The target was DNA-directed RNA polymerase subunit beta.

Target sequence: MSENPASSGSGPVRHHKPKPFAPVDFEPFAGGADPARVSEAAHLAAQALVRRGRESDDPEVTRRLVRLADEQGLDAIAEMWSESPARSLPGALWRLYALRAATKQDPERISVYFTAGKDTAQVSHAVAGVAEPPGAEELTAMADAILSGAFDGEFDVALERSAAFCRVVALGQATVADSAEWANSQHATKLTRSAHQLVKTAEDLEASAKAWRRGQLD

Starting minibinder sequence: SEEELKLARKPKSYSDKLLKFAYMVWKIFKKDSNEKAAKTLRGIAIDLYNTGMMLYNEYVKVMQ

All structures and outcomes here were predicted by computation, not measured.

The first variant combined I28->E and D32->M. Binder I28, in helix 1, lay against target R64 and L68, while loop residue D32 formed a salt bridge with R64. The edited complex was predicted to be far tighter, and this variant became the parent. E28 kept the old packing and bridged to target R64 and R67, while M32 rested on target E60 and R64. The gain probably came from pairing both arginines and adding loop packing, though neither edit was tested alone.

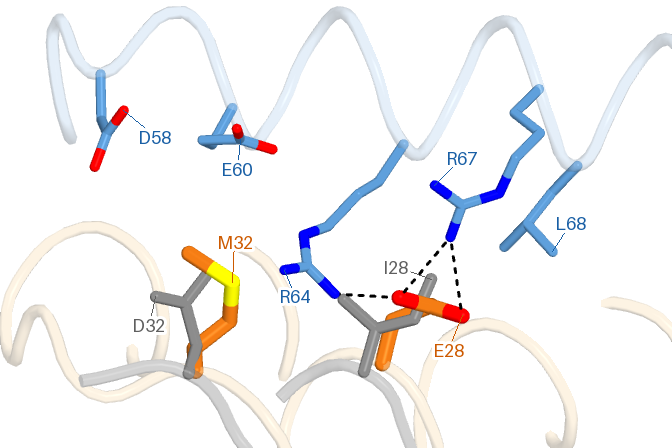
I28->E and D32->M, old side chains gray and new ones orange, with target E60, R64, R67 and L68 in blue. Only one of the repeated predictions is pictured each time, with dashes for its possible hydrogen bonds; the discussion ignores those that don't recur across predictions.

E4->R and Y23->E changed helix 1 residues that had no lasting target contact. The pair was predicted to be neutral for binding and was not kept. R4 stayed free and E23 only grazed target F21, suggesting that both lay outside the main interface.

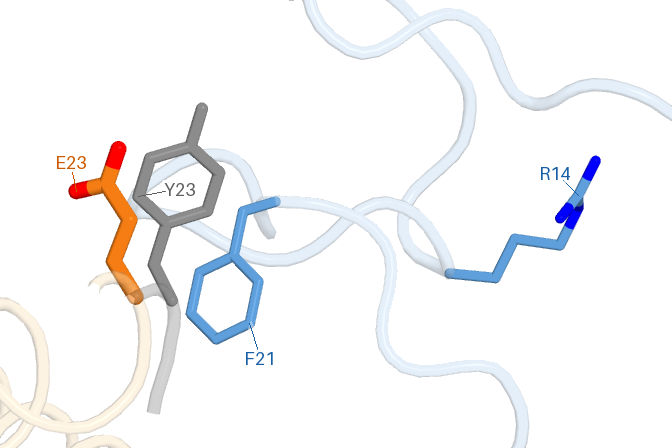
Y23->E with target R14 and F21.

L48->A shortened a helix 2 leucine that sat on target A45 and A48. Modelled association was strongly disfavored relative to the parent. No reliable bound arrangement emerged. The target's small alanines probably left a space that leucine could fill and a methyl group could not.

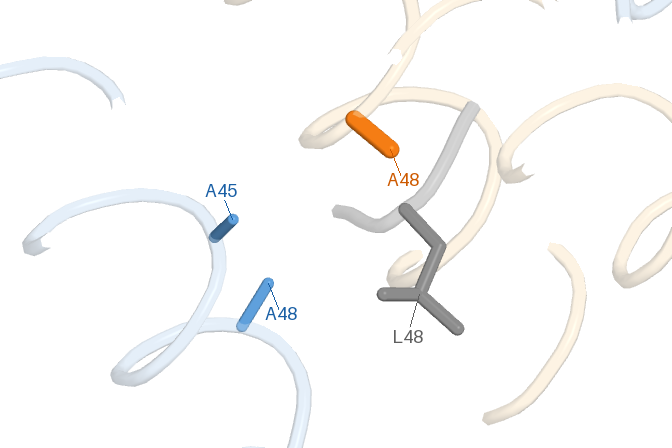
L48->A with target A45 and A48.

F21->I and A37->Y replaced a helix 1 ring lying on target L68, L74 and I77 and a helix 2 alanine touching target D58. The takeaway: predicted binding deteriorated sharply. The binder could not be placed with confidence. Lost hydrophobic packing, crowding by tyrosine, or both may have been responsible.

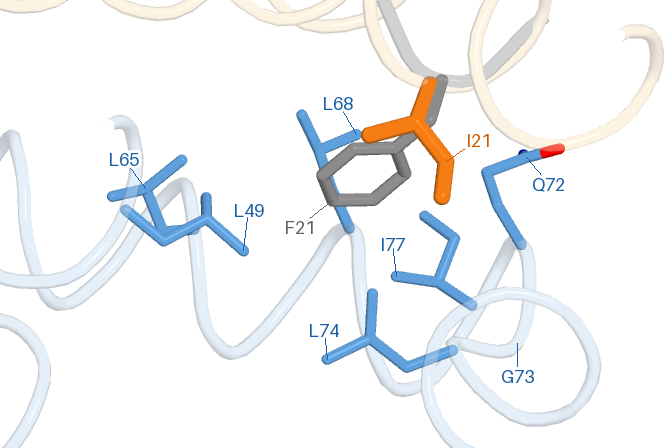
F21->I, laid onto the parent's pose, with target L68, L74 and I77.

E4->K and E28->K reversed charges on helix 1, where E4 was free and E28 paired with target R64 and R67. The computed result was weaker binding. K28 kept target L68 and found a salt bridge to target E71, but lost the arginines. The new pairing apparently could not replace an acid beside those positive charges.

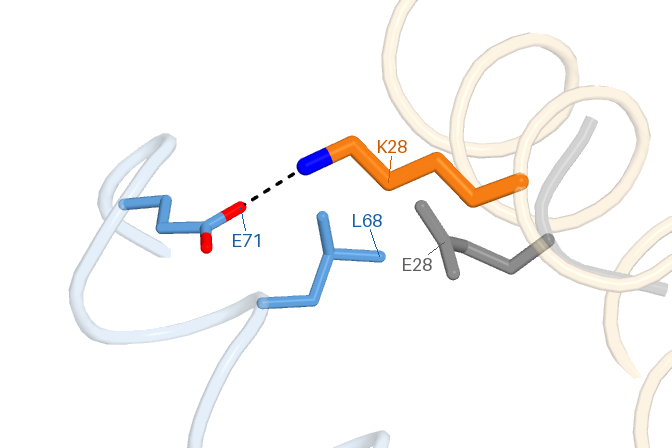
E28->K with target L68 and E71, the parent laid onto the new pose.

F29->Y and M32->E altered a helix 1 residue without a steady partner and the loop methionine on target E60 and R64. Together they were predicted to be detrimental to binding. Y29 remained unengaged, while E32 bridged to R64 but left E60. Methionine may have suited this mixed-charge patch better because E60 would repel an acid.

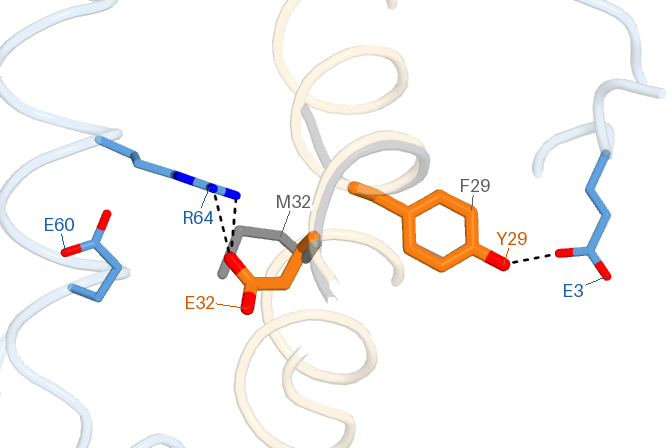
M32->E and F29->Y with target E3, E60 and R64, the parent laid onto the new pose.

K20->H replaced a helix 1 lysine that brushed target Q72. The modelled complex was about as tight as the parent's, so the parent stayed. H20 hydrogen-bonded to Q72, but such bonds often gain little because they replace bonds to water.

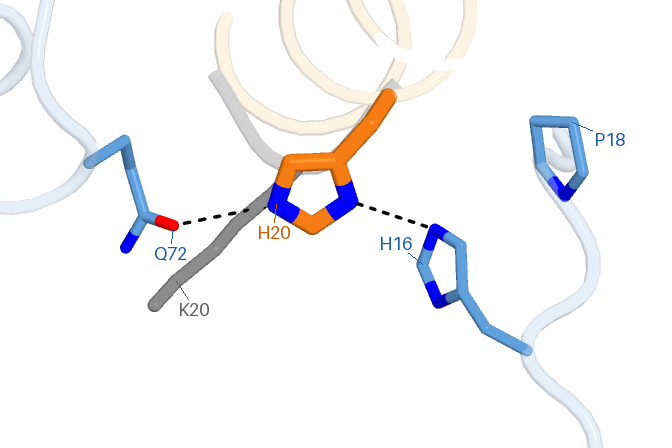
K20->H with target H16, P18 and Q72.

G43->T and T51->V fell in helix 2, where G43 made a backbone hydrogen bond to target R52 and T51 met target A41 and L44. The pair was predicted to be unfavorable for binding. V51 kept the same partners, but T43 leaned on R52 without the hydrogen bond, and binder D47 lost its packing there. Disturbing R52 was a plausible cause, though V51 could have contributed.

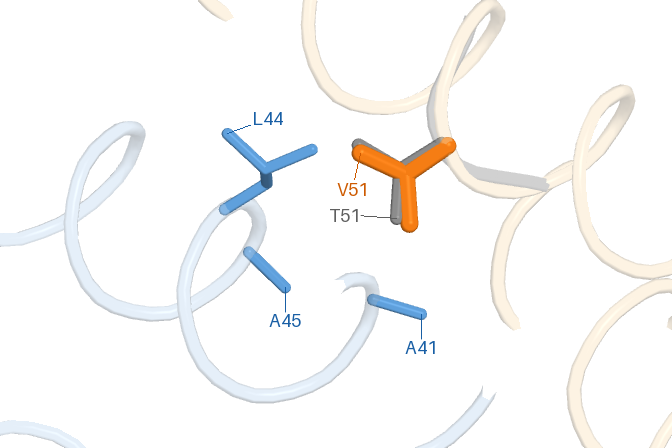
T51->V with target A41, L44 and A45, the parent laid onto the new pose.

F21->L and I44->S removed the binder's ring from target L68, L74 and I77 and its helix 2 isoleucine from target R52. Computed association was heavily disfavored against the parent. There was no dependable bound structure, perhaps because both helices lost nonpolar bulk at once.

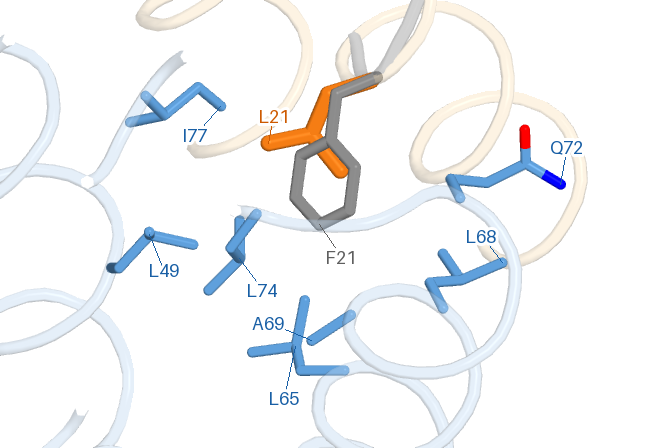
F21->L, laid onto the parent's pose, with target L68, L74 and I77.

L7->N and F21->I changed an unengaged helix 1 leucine along with that same ring. In short, predicted binding deteriorated. N7 skimmed target A33, while I21 reached target G73 and I77 but not L68 or L74. Isoleucine seemed too small to span the hydrophobic patch.

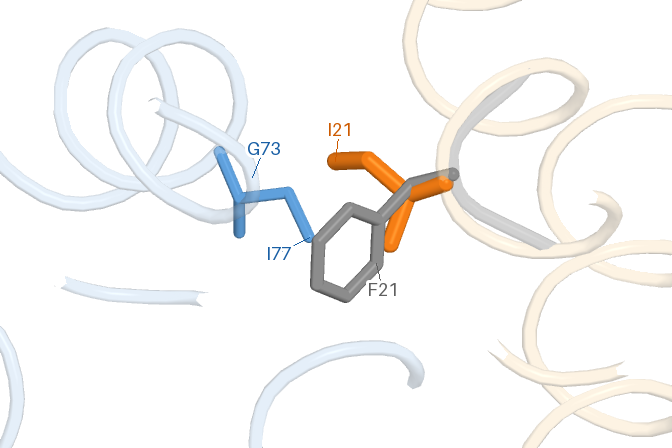
F21->I with target G73 and I77, the parent laid onto the new pose.

W26->L replaced a helix 1 tryptophan in faint contact with target N4. The calculation gave much weaker binding. L26 had no stable partner, the binder shifted, and its Y49 and M54 left target P5 and R37, respectively. These contacts did not readily explain so large a loss.

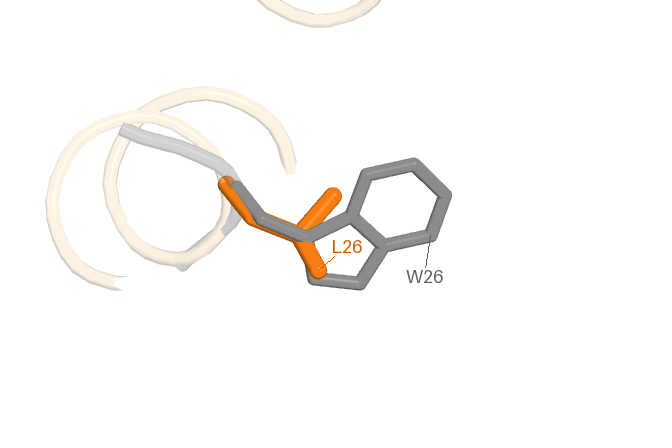
W26->L, the parent laid onto the new pose, with no target residue near enough to draw.

F21->V and T51->E altered the binder's ring on target L68, L74 and I77 and its threonine on target A41 and L44. They were predicted to be highly detrimental to binding. No trustworthy placement was found. Valine probably underfilled one nonpolar patch while glutamate brought charge into the other, but their effects could not be separated.

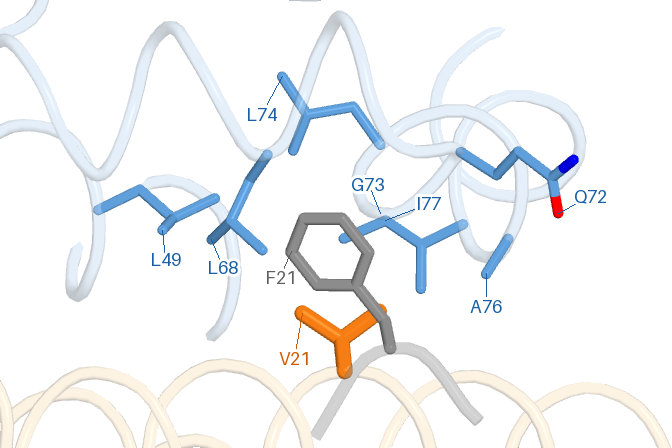
F21->V with target L68, L74 and I77.

E4->K and W26->Y returned to the binder's free glutamate and its tryptophan near target N4. The complex was expected to be about as tight as the parent's, and neither edit was kept. K4 stayed free, while Y26 settled against target F21. Set beside the leucine result, this suggested that an aromatic ring mattered at binder position 26.

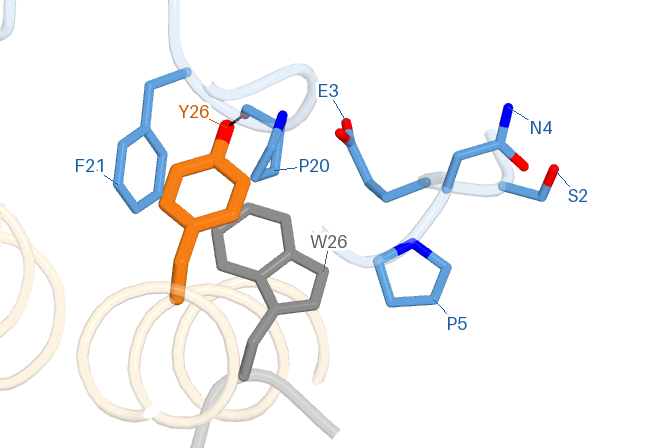
W26->Y with target N4, P5, P20 and F21.

M24->E and M32->N replaced a helix 1 methionine on target L68 and Q72 and the loop methionine on target E60 and R64. The edits were computed to be unfavorable for binding. E24 retained only Q72, and N32 scarcely reached its partners. The shorter, polar side chains probably gave up useful packing.

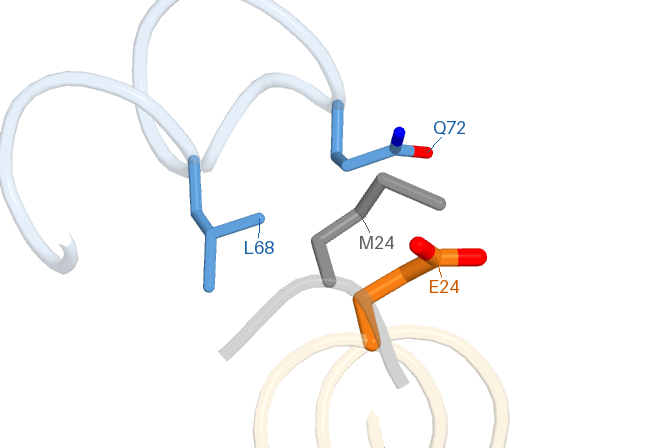
M24->E with target L68 and Q72.

S13->K and K17->G lay in helix 1, where S13 had no steady partner and K17 rested on target A76. Predicted association was strongly favored, and this variant became the parent. K13 formed a salt bridge with target E79, G17 lightly touched target G73, A76 and I77, and binder F21 and M24 gained contact with G73. The charge pair, a closer approach allowed by glycine, or both could explain the gain.

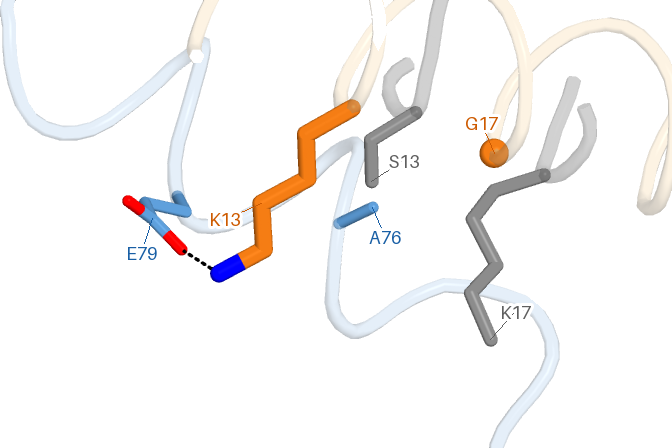
S13->K and K17->G with target A76 and E79.

Y14->L and L19->W also lay in helix 1. Y14 contacted target V38, E79 and M80 and hydrogen-bonded to E83, while L19 touched target P18. The upshot: modelled binding deteriorated greatly. L14 kept the packing and added target A76 but lost the hydrogen bond, and W19 found no lasting partner. Either loss may have mattered, as may the accompanying shift of the binder.

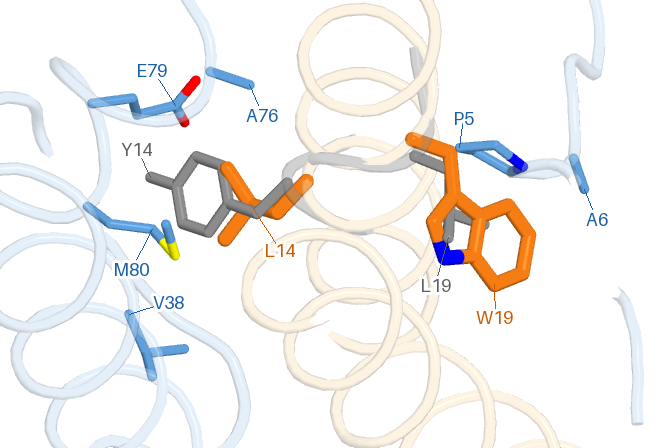
Y14->L and L19->W with target V38, A76, E79 and M80, the parent laid onto the new pose.

P11->Y replaced a helix 1 proline that hardly reached target A33 and V38. Computed binding was tighter, and the edit was kept. Y11 lay against target R37 and V38 and hydrogen-bonded to the backbone of target D34, while binder E58 gained a salt bridge to R37. Tyrosine probably filled unused space, and removing proline may also have steadied the helix.

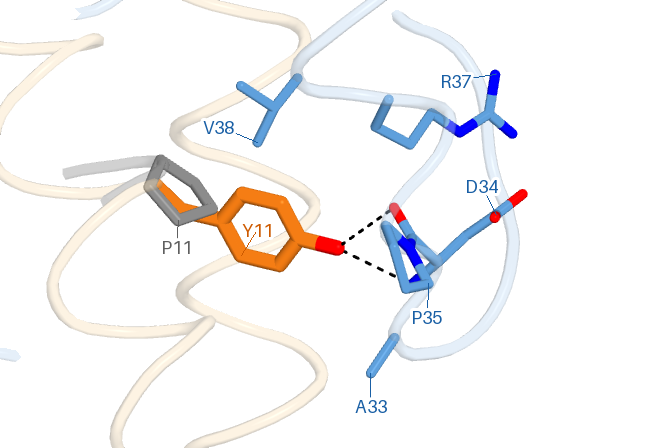
P11->Y with target A33, D34, P35, R37 and V38.

This last variant was the best overall. It carried P11->Y, S13->K, K17->G, I28->E and D32->M, and was predicted to bind far better than the start.

Final sequence: SEEELKLARKYKKYSDGLLKFAYMVWKEFKKMSNEKAAKTLRGIAIDLYNTGMMLYNEYVKVMQ

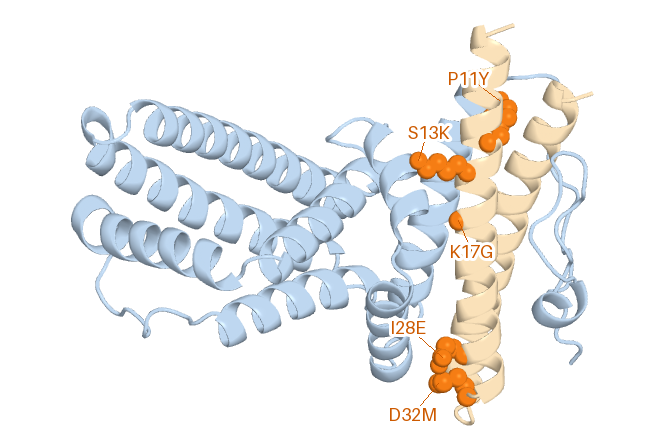
The final complex, target pale blue and binder pale orange, with side chains that differ from the start as orange spheres.

The predictions favored a nonpolar center, with binder F21 spanning target L68, L74 and I77, L48 over target A45 and A48, and M24 on target L68. Around it they favored complementary charges, with binder E28 beside target R64 and R67 and K13 beside target E79. These arrived with M32 and G17, respectively, so the credit was shared. Tyrosines at binder positions 11 and 14 combined packing with hydrogen bonds, and position 26 did best with an aromatic ring. On helix 2, binder G43, I44 and D47 held target R52, while T51 covered target A41 and L44.

The clearest edits to avoid were L48->A and W26->L, each tested alone. Predicted binding also fell in combinations that shrank binder F21, made position 28 positive, swapped M24 or M32 for polar residues, or replaced Y14, G43, I44 or T51.